# Edits to a minibinder against UPF0102 protein DHH42_05930

The target is UPF0102 protein DHH42_05930, from Eubacteriales.

Target sequence: MRAEGIRGESLAEGYLKSKGYKIIGRNEKLMGIEVDLIATAPDGDVCFIEVKSRTTYSYGYALEAVTPAKIARYKRFINLYTQIHRLYDKTLRIDVIAVSGDDVEHIENVGG

Starting binder sequence: MLSPRDREKLRRLAPYLRDPDSLRGRVVLAAAAGERSPDIDEAAREALAYYAENAEDPEVREYLRQ

Co-folded model of the target and the binder:
Amino acid sequence: MRAEGIRGESLAEGYLKSKGYKIIGRNEKLMGIEVDLIATAPDGDVCFIEVKSRTTYSYGYALEAVTPAKIARYKRFINLYTQIHRLYDKTLRIDVIAVSGDDVEHIENVGG
Amino acid sequence: MLSPRDREKLRRLAPYLRDPDSLRGRVVLAAAAGERSPDIDEAAREALAYYAENAEDPEVREYLRQ
């Protein structure tokens, strides 16, 4: 894991905690699919979070980095996660946290 | 996707898991209990390969390598 990726994930985690999220998973991998953070939102949603660390100022690329293929992979991960944790009564969503320097942008529910 | 031999290995492995609360361990438990889906089957096969190399008990590793 690159040093900039580690710092970005630490900033994302701190941001989420400051907003009342509870981190329940870090760097989870199944079926060759990696999810950076898994967290419970204050409203009870379970969030599967892609953290994008950037060395540039452009936030537009964070949205473009979540391709339909990446969303499909996350949805497969979420489907399995739901089955083995029996989370059928929960809302599960995909979020992106973009980190640029010390700036954090949280984009909720990017999977539709 | 899971062969009968893989299913037998999962059932035999489940009682000896040292990490049953891990994501990988939960996959083994679900598969051993008979839960089936393409994703469970794929993840369970990955879990068998992992434990064949990484289980703490060498007898477990040996069995899974067969």
């Amino acid at each position: 894991m690159r040093a900039e990726g580690i710092r970005g994930e630490s900033l994302a985690e701190g941001y989420l905690k400051s907003k009342g999220y509870k981190i329940i998973g870090r760097n989870e991998k199944l079926m060759g699919i990696e999810v950076d953070l898994i967290a419970t939102a204050p409203d009870g949603d379970v969030c599967f979070i892609e953290v994008k660390s950037r060395t540039t100022y452009s936030y537009g690329y964070a949205l473009e980095a979540v391709t339909p293929a990446k969303i499909a992979r996350y949805k497969r991960f979420i489907n399995l996660y739901t089955q083995i944790h029996r989370l059928y009564d929960k809302t599960l969503r995909i979020d992106v946290i973009a980190v640029s320097g010390d700036d954090v942008e949280h984009i909720e529910n990017v999977g539709g | 996707m899971l062969s009968p031999r893989d299913r037998e290995k999962l059932r035999r492995l489940a009682p000896y898991l040292r990490d049953p609360d891990s994501l990988r361990g939960r996959v083994v438990l679900a598969a051993a209990a008979g839960e089936r889906s393409p994703d469970i089957d794929e993840a369970a096969r990955e879990a068998l390969a992992y434990y064949a190399e990484n289980a703490e008990d060498p007898e477990v590793r040996e069995y899974l390598r067969q």

All structures here are predicted, and every statement about binding is inferred from them, not measured.

## Design 1: R26F

With R26F, in helix 2, the binder is predicted to bind far more weakly than the starting design. Binder Arg26 lies against target Ile84 and His85, whereas the phenylalanine variant cannot be placed reliably on the target. Arginine has a flexible stem and a charged tip that can remain in water, which may suit this site better than a rigid ring. The starting design remains the current lead.

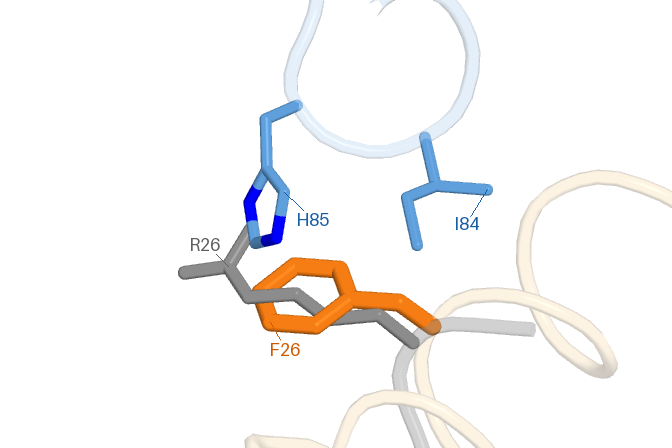
R26F beside target Ile84 and His85, with the old side chain in gray, the new one in orange and target residues in blue. Here and below, any dashes link polar atoms that lie close in one sampled model; the text counts only contacts that most of the models share.

## Design 2: A43F

Predicted affinity falls sharply with A43F, in helix 3, and the edit is dropped. Binder Ala43 rests against target Met31, and with phenylalanine there the prediction settles on no clear binding mode. A likely reason is that the helix lies too close to the target to accommodate a ring in place of a methyl group.

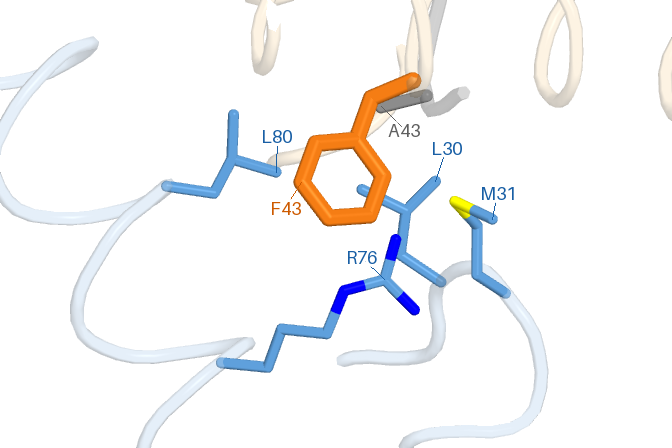
A43F with target Leu30, Met31, Arg76 and Leu80.

## Design 3: I40V

I40V, in helix 3, leaves predicted affinity about level. Binder Ile40 contacts target Gln83, and Val40 touches both Gln83 and Leu80, while the hydrogen bond from binder Asp39 to target Asn79 is lost. The position appears to tolerate a slightly smaller branched, nonpolar side chain. The current lead keeps Ile40.

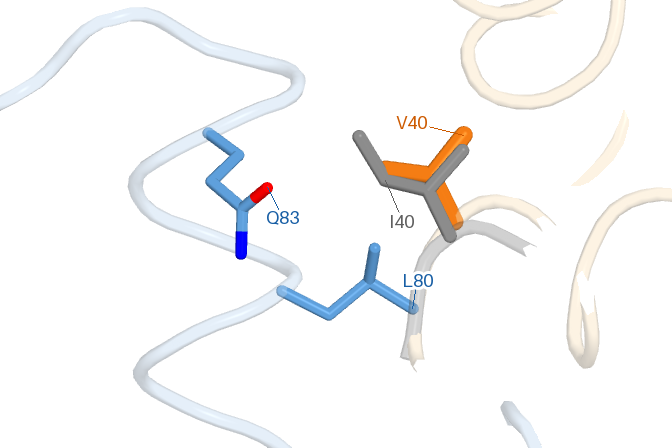
I40V with target Leu80 and Gln83.

## Design 4: D39L

D39L, also in helix 3, comes out ahead in the prediction. Binder Asp39 hydrogen-bonds to target Asn79, whereas Leu39 nestles against Asn79 and Leu80. Leucine plausibly suits this part of the target helix because it covers nonpolar surface without the cost of drawing a charge out of water.

Contacts also shift elsewhere. The backbone of binder Leu23 gains a hydrogen bond to target Glu28, and binder Arg24 gains one to the backbone of target Lys29. Binder Ile40 moves from target Gln83 to Ile84, and binder Glu46 loses its packing against target Met31 but keeps a hydrogen bond to that residue's backbone. Part of the gain may come from this rearrangement. The D39L design becomes the current lead.

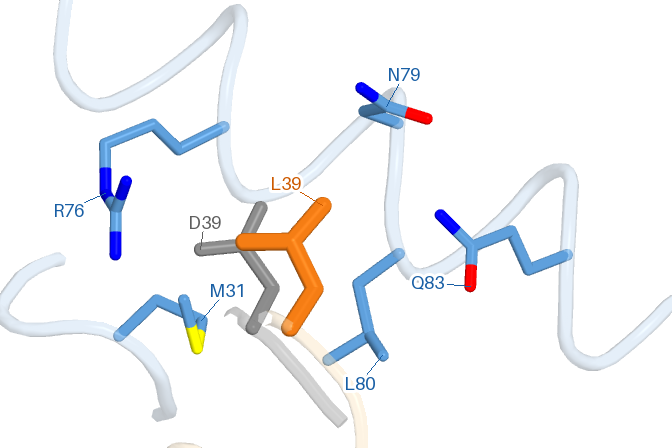
D39L among target Met31, Arg76, Asn79, Leu80 and Gln83.

## Design 5: E46N

Adding E46N, in helix 3, gives a design that is predicted to bind more weakly than the current lead. Binder Glu46 lies along target Leu30 and hydrogen-bonds to the backbone of Met31, while Asn46 only touches Met31. Binder Arg24 gains contact with target Leu30, but the backbone bond from binder Leu23 to target Glu28 disappears. The lost hydrogen bonds may explain the decline, and a neutral amide is generally a weaker acceptor than a carboxylate. Glu46 stays.

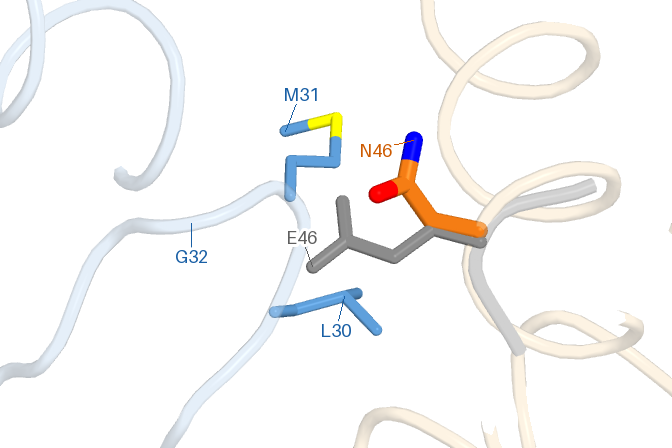
E46N with target Leu30, Met31 and Gly32.

## Design 6: R24E

R24E, a charge reversal in helix 2, comes out far behind in the prediction. Binder Arg24 donates a hydrogen bond to the backbone of target Lys29, and the glutamate variant yields no dependable complex. A carboxylate cannot donate that bond and might also be repelled by target Glu28, though both explanations are inferences. The edit is not kept.

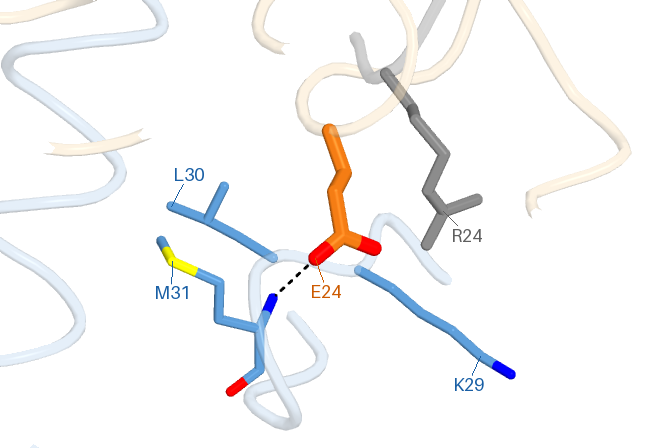
R24E with target Lys29, Leu30 and Met31.

## Design 7: L23K

Predicted affinity falls steeply with L23K, in helix 2. Binder Leu23 sits among target Leu30, Phe77, Tyr81 and Ile84, with its backbone bonded to Glu28. With lysine, the binder's position on the target becomes uncertain. These nonpolar and aromatic target side chains probably offer too little compensation for burying a charged amine. The current lead retains Leu23.

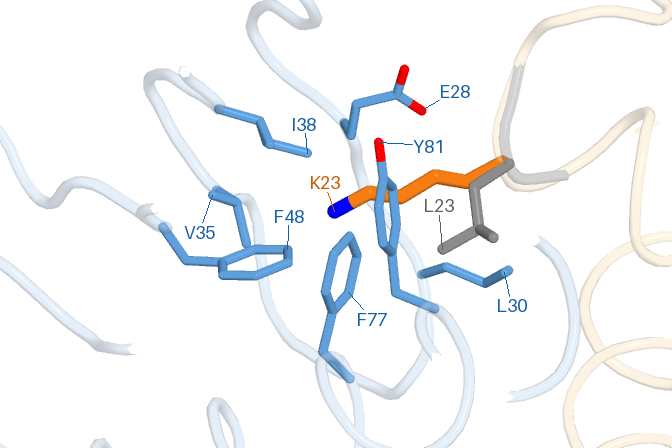
L23K, overlaid on the earlier design's pose, with target residues including Glu28, Leu30, Phe77 and Tyr81.

## Design 8: L23R

The L23R design is predicted to bind far more weakly than the current lead. No reliable arrangement replaces the fit of binder Leu23 against target Leu30, Phe77, Tyr81 and Ile84. Arginine can stack on aromatic rings, but it fares poorly here, as lysine does, suggesting that this site disfavors long, positively charged side chains. The edit is discarded.

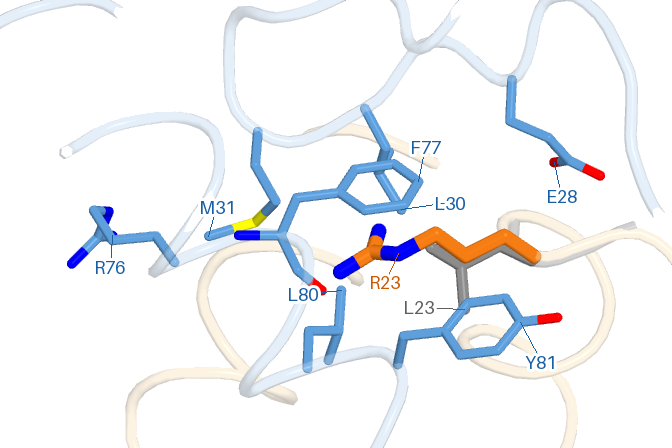
L23R, overlaid on the earlier design's pose, with target residues including Leu30, Arg76, Phe77, Leu80 and Tyr81.

## Design 9: P20R

Predicted affinity rises with P20R, in the loop before helix 2. Neither Pro20 nor Arg20 of the binder makes a persistent contact with the target, and the new contact that appears is between binder Arg24 and target Leu30. The contacts therefore give no direct explanation. Removing proline's backbone constraint may let the adjoining helix settle differently, or the added charge may matter. D39L+P20R becomes the current lead.

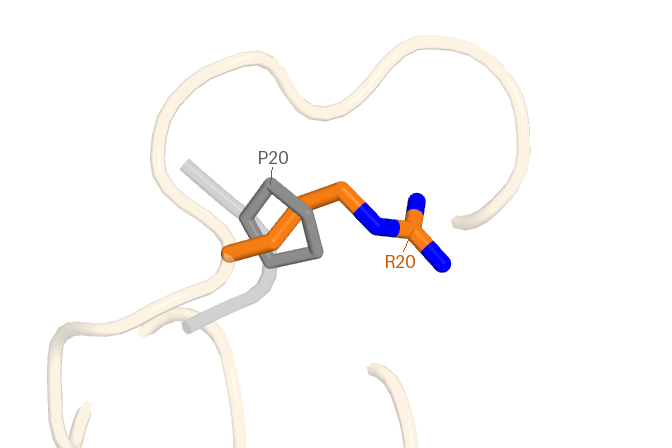
P20R, with no target residue near enough to be drawn.

## Design 10: E46D

E46D, in helix 3, is predicted to bind about as tightly as the current lead. Like Glu46, binder Asp46 contacts target Leu30 and hydrogen-bonds to the backbone of Met31, and it also lies against Met31. Together with E46N, this suggests that a carboxylate able to hold the backbone bond matters more than side-chain length. Glu46 is retained.

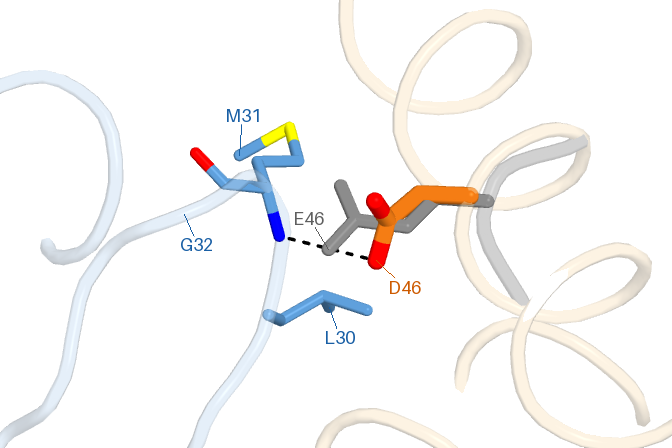
E46D with target Leu30, Met31 and Gly32.

## Design 11: I40G

I40G puts the design far behind in the prediction. Binder Ile40 leans on target Ile84, and without this side chain no well-defined complex emerges. Glycine removes the nonpolar bulk that valine largely preserves, and its flexibility may also destabilize helix 3. The current lead is unchanged.

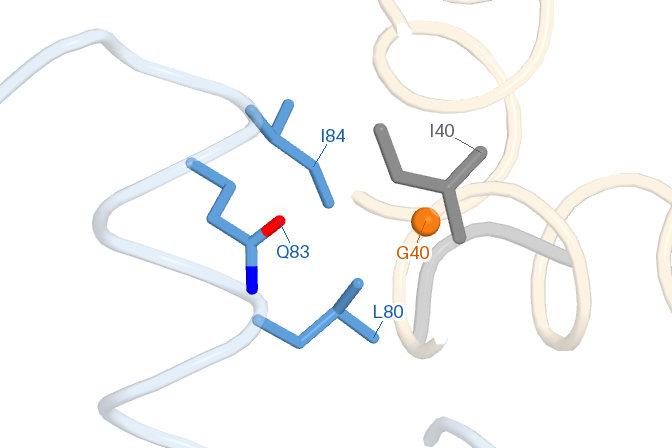
I40G with target Leu80, Gln83 and Ile84.

## Design 12: S22T

With S22T, in the loop just before helix 2, the binder is predicted to bind more tightly. Binder Ser22 only grazes target Glu28, whereas Thr22 rests against it. Threonine keeps the hydroxyl and adds a methyl group, which plausibly fills a small gap. The gain comes despite a lost contact between binder Ala43 and target Leu80. D39L+P20R+S22T is now the current lead.

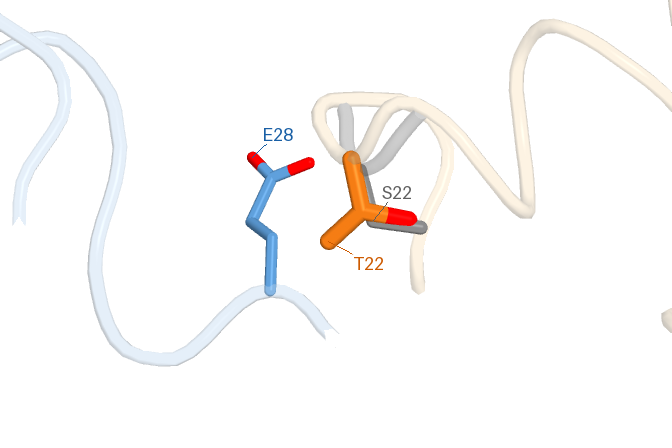
S22T beside target Glu28.

## Design 13: A43L

A43L, in helix 3, causes a large fall in predicted affinity. In the current lead, binder Ala43 touches target Leu30, but the leucine variant has no trustworthy placement. Both leucine and phenylalanine are nonpolar and both fare badly here, which points to a lack of room. Ala43 stays.

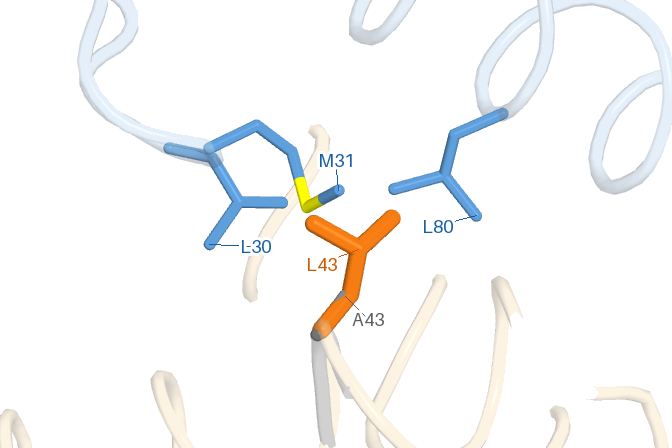
A43L, overlaid on the earlier design's pose, with target Leu30, Met31 and Leu80.

## Design 14: I40D

The I40D design is predicted to bind much more weakly. Binder Ile40 meets target Ile84 in a nonpolar contact, and with aspartate the binding mode is unresolved. A charge is probably costly beside target Leu80 and Ile84. Of the replacements at this position, only valine preserves the hydrophobic character, and only valine is tolerated. The edit is not carried forward.

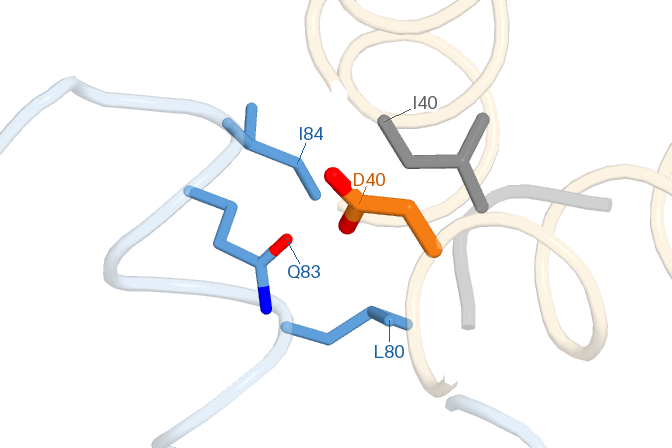
I40D with target Leu80, Gln83 and Ile84.

## Design 15: A30L

A30L, in helix 2, comes out far behind in the prediction. Binder Ala30 hardly reaches target Ile84, while Leu30 makes fuller contact with it. Binder Ile40 also gains contact with target Leu80, and binder Ala43 with target Met31.

At the other end of helix 2, however, binder Thr22 parts from target Glu28. Binder Leu23 exchanges its backbone hydrogen bond to Glu28 for simple contact and loses touch with target Leu30. The larger side chain may act as a wedge, shifting the helix away from more valuable interactions. The current lead keeps Ala30.

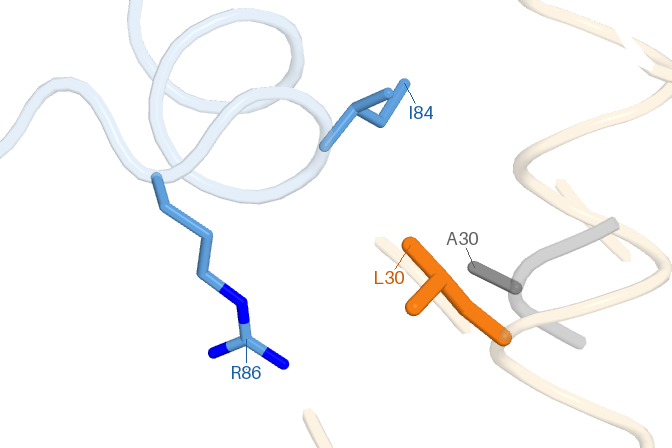
A30L with target Ile84 and Arg86.

## Design 16: L39F

Predicted affinity falls markedly with L39F, in helix 3. Binder Phe39 keeps leucine's contacts with target Asn79 and Leu80 and extends to Met31 and Arg76. Binder Ala43 regains target Leu80, while binder Thr22 loses target Glu28. These changes do not readily explain so large a drop, although the ring may push the binder out of its preferred seating. Leu39 is retained.

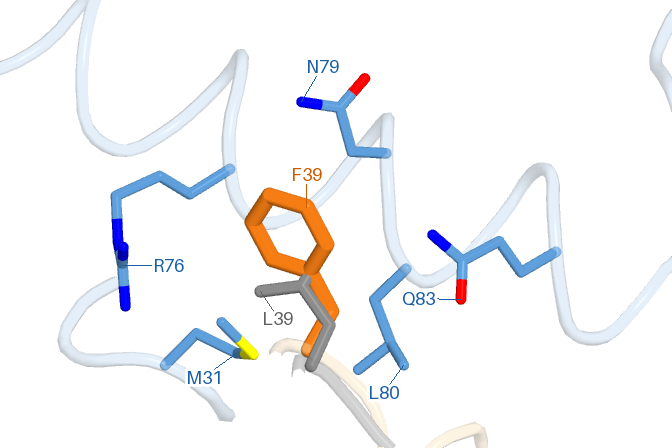
L39F among target Met31, Arg76, Asn79, Leu80 and Gln83.

## Final design: P20R+S22T+D39L

The best design overall carries P20R+S22T+D39L. It is predicted to bind far more tightly than the starting design, and its interface is modelled with confidence.

Final binder sequence: MLSPRDREKLRRLAPYLRDRDTLRGRVVLAAAAGERSPLIDEAAREALAYYAENAEDPEVREYLRQ

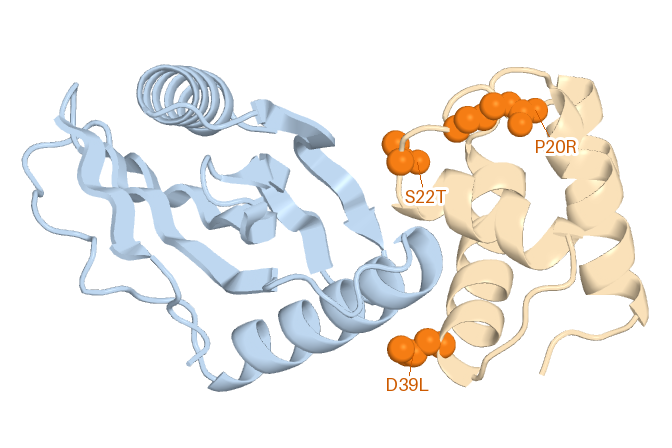
The whole final complex, with the target in pale blue, the binder in pale orange and the side chains that differ from the start as orange spheres.

## What the target wants from a binder

The predictions favor a nonpolar center that spans the target's strand around Leu30 and its helix from Arg76 to His85. Binder Leu23 bridges the two, contacting target Leu30, Phe77, Leu80, Tyr81 and Ile84. Binder Val27, Leu39 and Ile40 add cover over target Leu80 and Ile84. Binder position 39 does better with leucine than with aspartate or phenylalanine, and position 40 accepts isoleucine or valine.

Around this center, the predictions favor hydrogen bonds to the target backbone, from binder Arg24 to target Lys29 and from glutamate or aspartate at binder position 46 to target Met31. Target Glu28 is engaged by the side chain of binder Thr22 and the backbone of Leu23. Arginine is preferred to phenylalanine at binder position 26, beside target Ile84 and His85, and to proline at position 20, where the benefit seems indirect. The final model also shows salt bridges from binder Glu35 to target Arg86 and binder Glu42 to target Arg76, and a hydrogen bond from binder Ser37 to target Gln83. No edit tests these positions or binder Val27.

On the binder, the predictions disfavor positive charge at position 23, charge reversal at 24, glycine or aspartate at 40 and asparagine at 46. They also favor keeping alanine at positions 30 and 43 over the bulkier residues tried. A larger side chain can touch more of the target and still lower predicted affinity, so added bulk is best judged by what it does to the rest of the interface.